A nanobody against an ABM domain-containing protein

The surface covered by this nanobody lay across two helices and the neighbouring loops of an ABM domain-containing protein from Actinomycetota. All structures and changes in binding described here were computed for each variant, not measured.

Target sequence: MHAVVFQVDLKEGQEEKQVREELDQLIGFVETLPGFVRGTWVNDGRRGLSLVFFESEEAARNVAAGASMPPDSTVTLRSVDVYEVWGEAPR

Starting nanobody sequence: QVQLVESGGGLVQAGGSLRLSCAASGSIDGFLYMGWYRQAPGKQRELVAAINNGGVIIYADSVKGRFTLSRDNAKNTVYLQMNSLKPEDTAVYYCNVYLTRQYWGQGTQVTVSS

Predicted starting complex, target first:
């Protein structure tokens, strides 16, 4: 299992409602990707971070490769990185 | 603001081939993904193939090796070459462009007879 880690900055002047609406659309799309397992999207009001989990390294690297954001998106993409999952502690 | 027009669907015998086309009007500069979904009666819509802005193509496992997605950047057009068609490929095929939200075409019916 591998995670794709996205880091974004929220653009200035964006309404929270618009940012959340764009995120909802993105989540709906990400759920359709081959090998998708789950995702967690977190935000501190200025920066966003997500962990999106895939069944295989190939699936994760295909998503990460060439990743970008539309220029009129509410966020700017800072980085995309792939990690192998070394542990998980559900409760 | 973005309109998508599919063509190329139809009726074909198992083992046959079809080529779907999708032309986008309006600006799709900076799109996140562009490609094809399909939906069979009583089933959820599923991704068939998509290309990201960086040129990376993703295929559903069920179509790998049989379907080929390509893009003509100059014409804002994507193509889906479907070879070795099976009855299980019968569905309405929808063109999709993801900018900040998803845009959908009207769909084109593909029917594969045994």
């Amino acid at each position: 299992m591998h995670a794709v880690v996205f880091q974004v900055d929220l653009k200035e002047g964006q309404e929270e409602k618009q940012v959340r609406e764009e995120l909802d659309q993105l989540i709906g799309f990400v759920e359709t990707l081959p090998g998708f397992v789950r995702g967690t999207w977190v935000n501190d009001g200025r920066r966003g971070l997500s962990l999106v989990f895939f069944e295989s390294e190939e699936a994760a690297r295909n998503v990460a490769a060439g990743a970008s954001m539309p220029p009129d998106s509410t966020v700017t993409l800072r980085s995309v990185d792939v990690y192998e999952v070394w542990g998980e502690a559900p409760r | 603001q973005v309109q998508l027009v599919e063509s190329g669907g139809g009726l074909v015998q198992a083992g046959g081939s079809l080529r779907l086309s999708c032309a986008a009007s309006g600006s799709i500069d900076g799109f996140l993904y562009m490609g094809w979904y399909r939906q069979a009666p009583g089933k959820q819509r599923e991704l068939v193939a998509a290309i990201n802005n960086g040129g990376v193509i993703i295929y559903a496992d069920s179509v790998k090796g049989r379907f080929t997605l390509s893009r003509d950047n100059a014409k804002n057009t994507v193509y889906l070459q479907m070879n070795s068609l099976k009855p299980e490929d019968t569905a309405v095929y929808y063109c999709n462009v993801y900018l900040t939200r998803q845009y959908w075409g009207q769909g084109t019916q593909v029917t594969v007879s045994s």

Residues are numbered sequentially along each chain, not by an antibody scheme. Each design made one substitution in the current lead, meaning the best binder so far, beginning with the starting nanobody.

1. The first design changed Y to F at position 33, in CDR1, where the tyrosine rested against target F29. The substitution appeared detrimental to predicted binding and was not kept. Phenylalanine still met F29, and binder L32 gained a contact with target M69, so the contacts did not explain the decline. The missing hydroxyl may have mattered.

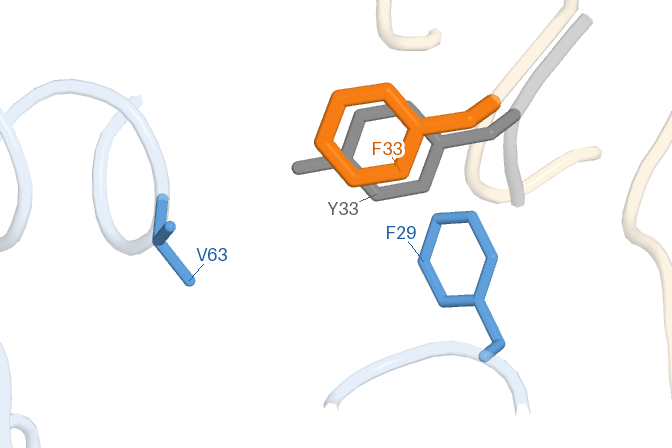
Y to F at position 33 near target F29 and V63, with the old side chain in gray, the new one in orange and target residues in blue. Each close-up shows one of several predicted models, with close polar atoms joined by dashes; the text follows the consensus of the predictions, so the two can differ.

2. In CDR3, L99 only grazed target P70. Given L to R at position 99, predicted binding rose, and this design became the current lead. The arginine formed a salt bridge with target D72, and binder L32 settled against P70, although binder Q102 left target F29. The gain probably came from pairing a long, positively charged side chain with an acidic loop residue.

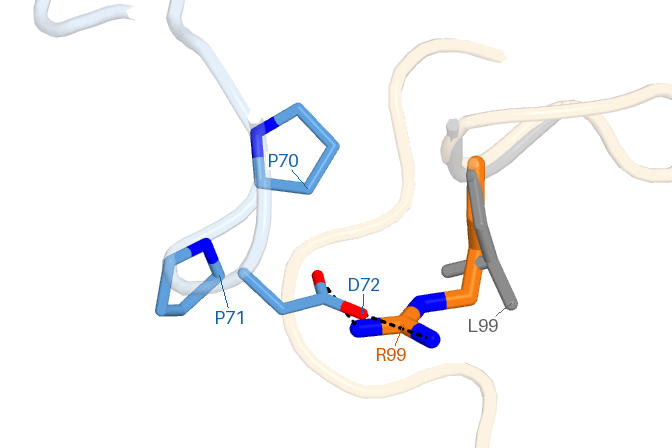
L to R at position 99, with target P70, P71 and D72.

3. CDR1 residue L32 now lay against target M69 and P70. With L to G at position 32, the binder was predicted to underperform the current lead, which was retained. Glycine made no lasting contact, and binder Y98 lost its hydrogen bond to the target L26 backbone. Removing the side chain likely left a hydrophobic patch uncovered and made CDR1 more flexible.

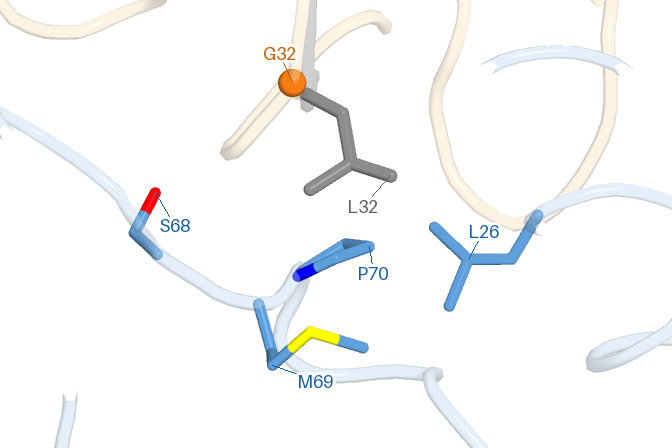
L to G at position 32, with target L26, S68, M69 and P70.

4. The next substitution was Y to W at position 98, in CDR3. The tyrosine contacted target Q25, L26 and F29 and hydrogen-bonded to the L26 backbone. Computed binding strength was far lower than for the current lead, and the design was set aside. Tryptophan touched the same residues without the hydrogen bond, and binder L32 lost target P70. The larger ring probably fitted poorly against the helix.

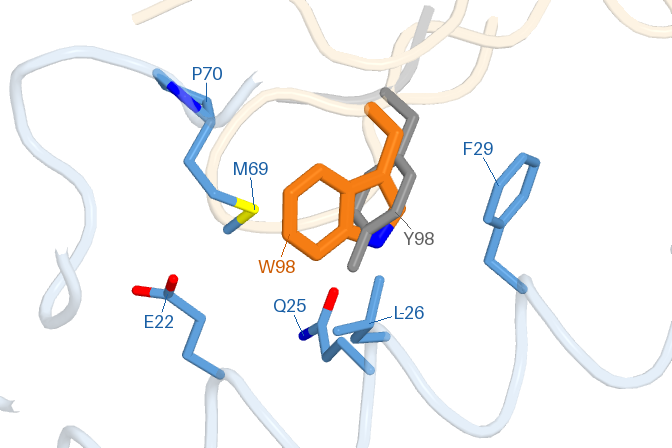
Y to W at position 98, with target E22, Q25, L26, F29, M69 and P70.

5. Consider G to N at position 54, in CDR2, where the glycine just brushed target G66. This substitution left predicted binding about the same and was not adopted. Asparagine lay against G66 and hydrogen-bonded to its backbone, while binder V56 lost target N62. The gain and the loss may have cancelled.

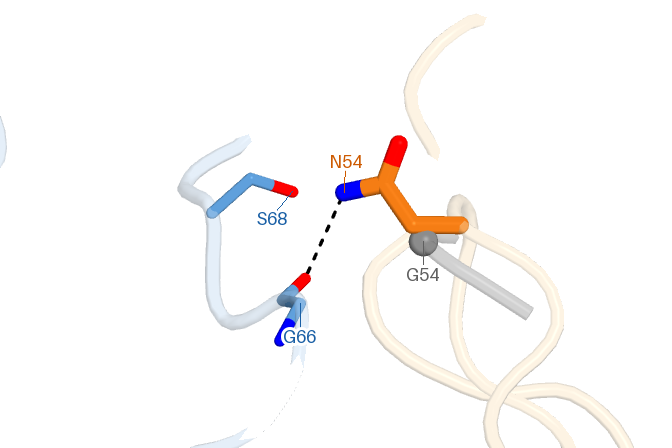
G to N at position 54, with target G66 and S68.

6. Position 32, where leucine covered target M69 and P70, was then changed from L to I. Carrying this substitution, the modelled complex appeared more stable, and the design became the current lead. Isoleucine kept both contacts, and binder T100 lost target D72, so no new partner accounted for the gain. Branching closer to the backbone may have steadied CDR1 or suited the shape of the patch.

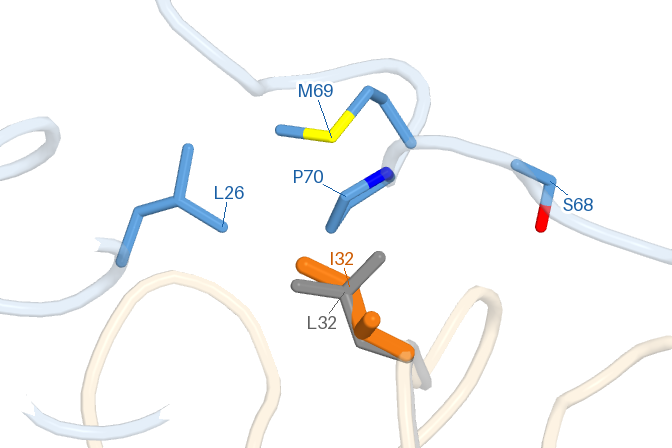
L to I at position 32, with target L26, S68, M69 and P70.

7. Binder R99 lay against target P70 and paired with D72. R to Q at position 99 appeared harmful to predicted binding, so arginine stayed. Glutamine kept the P70 contact but could not form the salt bridge, and the return of binder T100 to D72 did not compensate. With both leucine and glutamine faring worse than arginine, the positive charge was probably what counted.

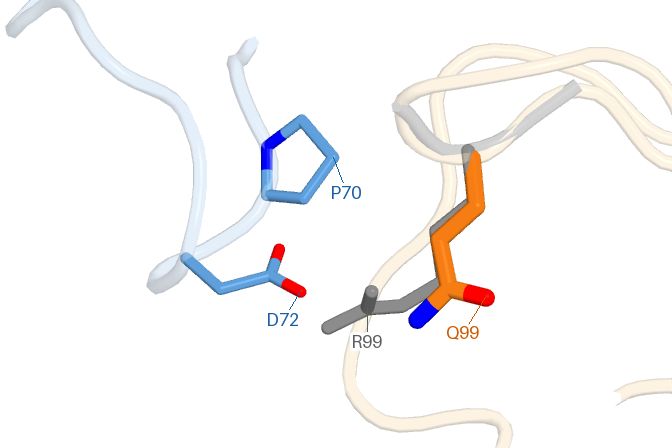
R to Q at position 99, with target P70 and D72.

8. In CDR1, G30 made only glancing contact with target M69, P70 and P71. Given G to R at position 30, predicted binding dropped sharply, and glycine was retained. Arginine merely skimmed P70. Binder K64 gained a salt bridge with target E58, but binder L47, Y98 and T100 lost target L33, Q25 and P70, respectively. Such scattered changes suggested that the large side chain had shifted the binder's seating.

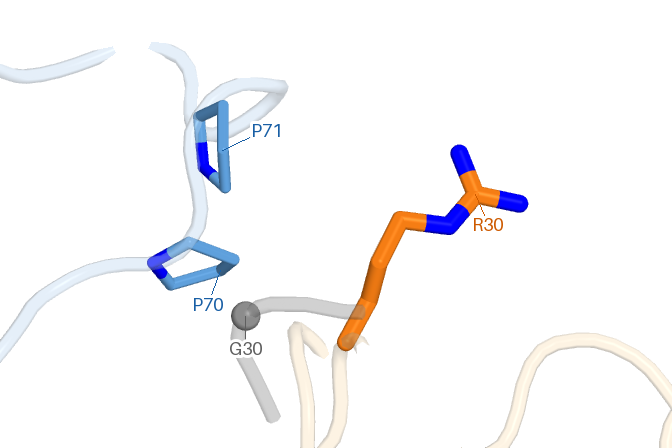
G to R at position 30, with target P70 and P71.

9. Y to W at position 98 was next made in the lead containing I32, where the tyrosine still met target Q25, L26 and F29 and bonded to the L26 backbone. With tryptophan in place, the binder was predicted to fall far short of the current lead, which stood. The hydrogen bond again disappeared, and binder R101 and Q102 lost their hold on target Q25. Excess bulk remained the likely cause.

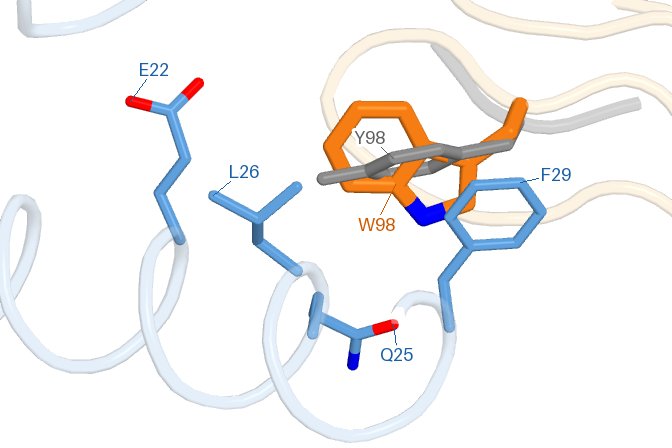
Y to W at position 98 in the I32 background, with target E22, Q25, L26 and F29.

10. The following design changed Y to K at position 33, replacing the ring that rested on target F29. Expected binding strength was far below that of the current lead, and the substitution was discarded. The binder could not be placed reliably on the target, so no contacts could be assigned. Burying a charge beside the hydrophobic F29 would plausibly be costly.

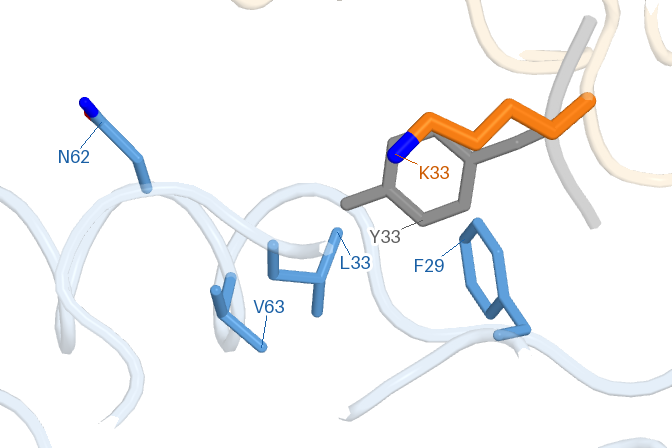
Y to K at position 33, with target F29, L33, N62 and V63.

11. Take Y to L at position 98, which removed the ring contacting target Q25, L26 and F29 and its hydrogen bond to the L26 backbone. This substitution improved predicted binding, and the design became the current lead. Leucine touched only F29, while binder Y37 also reached F29 and binder T100 regained target D72. The hydrogen bond was evidently dispensable, and a smaller hydrophobic side chain may have let the binder close around F29.

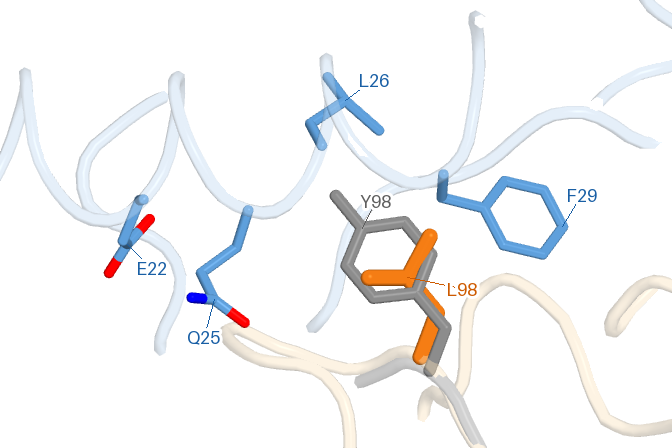
Y to L at position 98, with target E22, Q25, L26 and F29.

12. In CDR2, N52 hydrogen-bonded to the backbone of target A65. Carrying N to I at position 52, the modelled complex appeared much less stable than the current lead, so asparagine stayed. Isoleucine contacted target F29 and G66, but binder Y37 and Q102 both lost F29. New contacts elsewhere apparently could not offset this or the missing bond to A65.

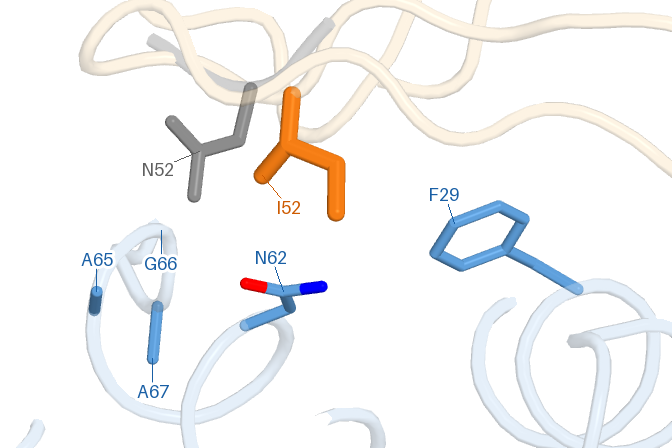
N to I at position 52, with target F29, N62, A65, G66 and A67.

13. CDR3 residue R101 leaned on target Q25. R to Q at position 101 appeared inconsequential for predicted binding, and the lead was unchanged. Glutamine made the same contact. Unlike R99, this arginine had no salt bridge to the target, which probably explained why its charge could be spared.

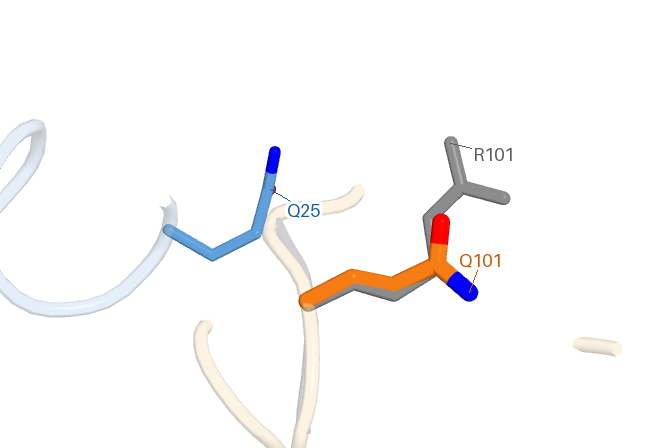
R to Q at position 101, with target Q25.

14. Binder I32 sat against target M69 and P70. Given I to F at position 32, predicted binding fell, and isoleucine was kept. The ring met target L26, S68 and P70 but not M69, while binder Y37, L47 and R99 lost target F29, P34 and P70, respectively. Phenylalanine seemed too large for a site where glycine had been too small.

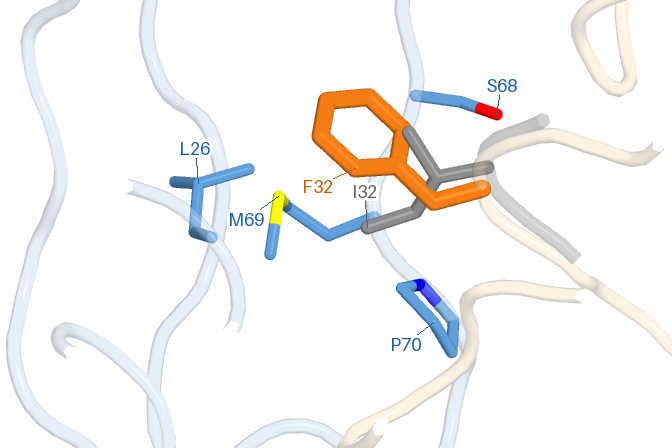
I to F at position 32, with target L26, S68, M69 and P70.

15. Another design changed N to T at position 52, the residue bonded to the target A65 backbone. With threonine in place, the binder was predicted to trail the current lead and was not carried forward. Threonine touched target G66 without bonding to A65, and binder V56 shifted from target N62 to G66. Though polar, the shorter side chain probably could not reach as the asparagine amide did.

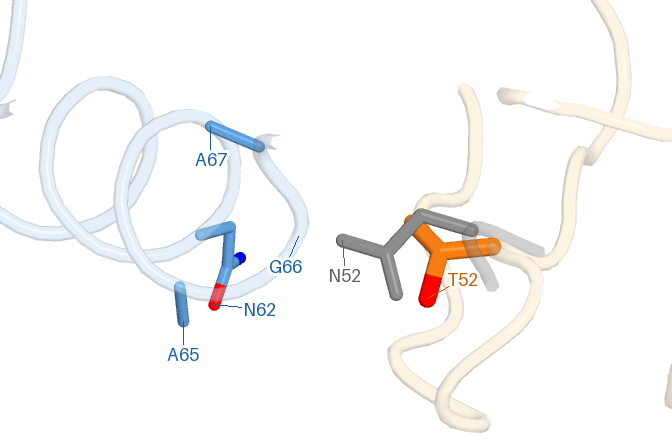
N to T at position 52, with target N62, A65, G66 and A67.

16. Y to S at position 33 exchanged the tyrosine beside target F29 for a much smaller residue. Computed binding strength was about level with the current lead, which was retained. Serine still touched F29, and binder Y37 and Q102 lost it, while binder L98 and Q102 made new contacts with target Q25. The ring thus seemed unnecessary in this background. Serine and tyrosine share a hydroxyl that phenylalanine and lysine lack, although neither hydrogen-bonded to the target.

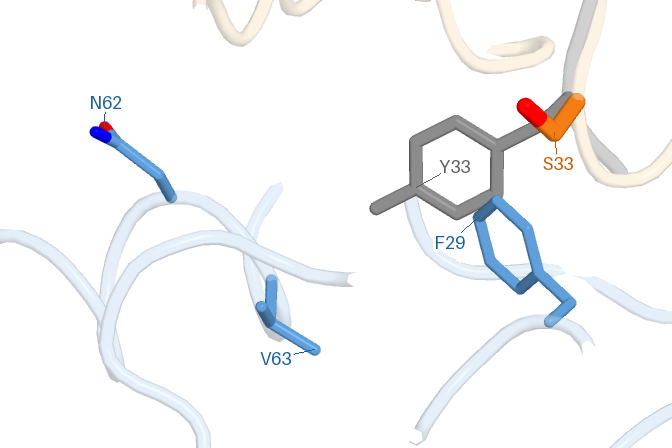
Y to S at position 33, with target F29, N62 and V63.

17. Consider N to W at position 52, which put a large ring in place of the amide bonded to target A65. This substitution greatly worsened predicted binding and was not kept. Tryptophan contacted target F29, L33, V63 and G66 and hydrogen-bonded to N62, but binder Y37, L47 and V56 lost F29, L33 and N62, respectively. It apparently took over its neighbours' partners, and like isoleucine and threonine it gave up the A65 bond.

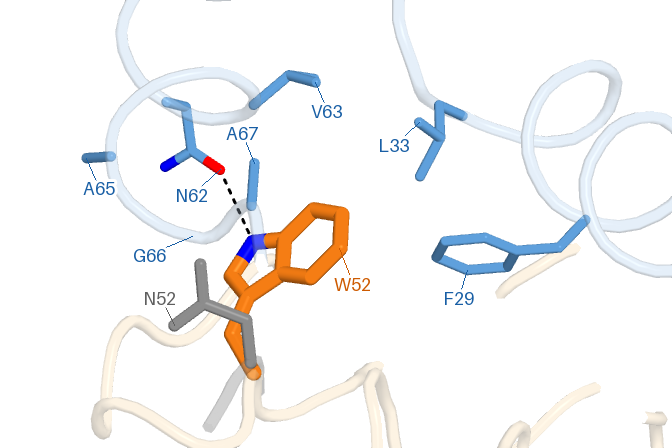
N to W at position 52, with target F29, L33, N62, V63, A65, G66 and A67.

18. Binder L98 rested against target F29. Carrying L to N at position 98, the modelled complex appeared far less stable than the current lead, and leucine stayed. Asparagine still touched F29, but binder Y37 and Q102 no longer did. Because the two side chains are similar in size, the polar amide was the likely liability beside this aromatic ring.

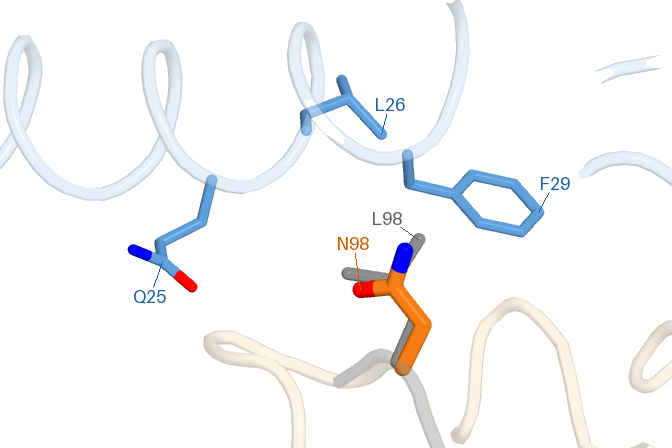
L to N at position 98, with target Q25, L26 and F29.

The best binder overall was design 11, which combined L to I at position 32, Y to L at position 98 and L to R at position 99. Its interface was modelled with confidence, and it was predicted to bind far better than the starting nanobody.

Final nanobody sequence: QVQLVESGGGLVQAGGSLRLSCAASGSIDGFIYMGWYRQAPGKQRELVAAINNGGVIIYADSVKGRFTLSRDNAKNTVYLQMNSLKPEDTAVYYCNVLRTRQYWGQGTQVTVSS

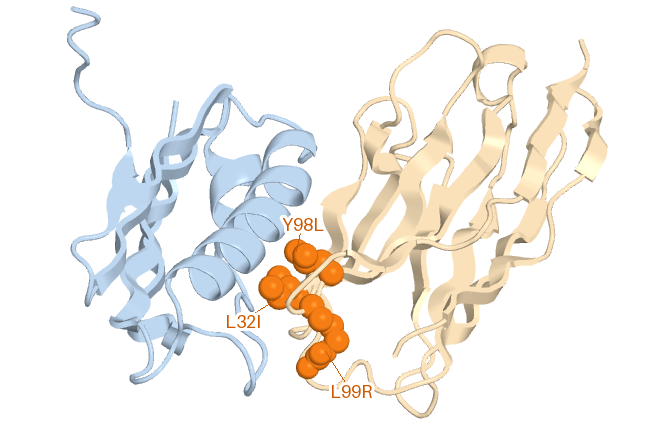
The whole final complex, with the target in pale blue, the binder in pale orange and the side chains that differ from the start as orange spheres.

The predictions favored a binder that surrounded target F29, here with Y33, Y37, L98 and Q102. Position 98 did best with a medium hydrophobic side chain, and poorly with bulky tryptophan or polar asparagine. Position 33 accepted tyrosine or serine, but phenylalanine and especially lysine were disfavored. Along the target loop, the predictions favored a branched aliphatic residue at position 32 against M69 and P70, and arginine at position 99 paired with D72. Position 52 did best with asparagine bonded to the target A65 backbone, and position 30 with glycine rather than arginine.

Positions 54 and 101 each tolerated the one substitution tried. Binder Y37, L47, V56, I58, T100 and Q102 contributed contacts but were never varied, so their preferences remained unknown. Overall, the predictions argued against added bulk at positions 30, 32, 52 and 98, against charge or an amide at the positions tested directly facing F29, and against giving up the interactions with target A65 and D72.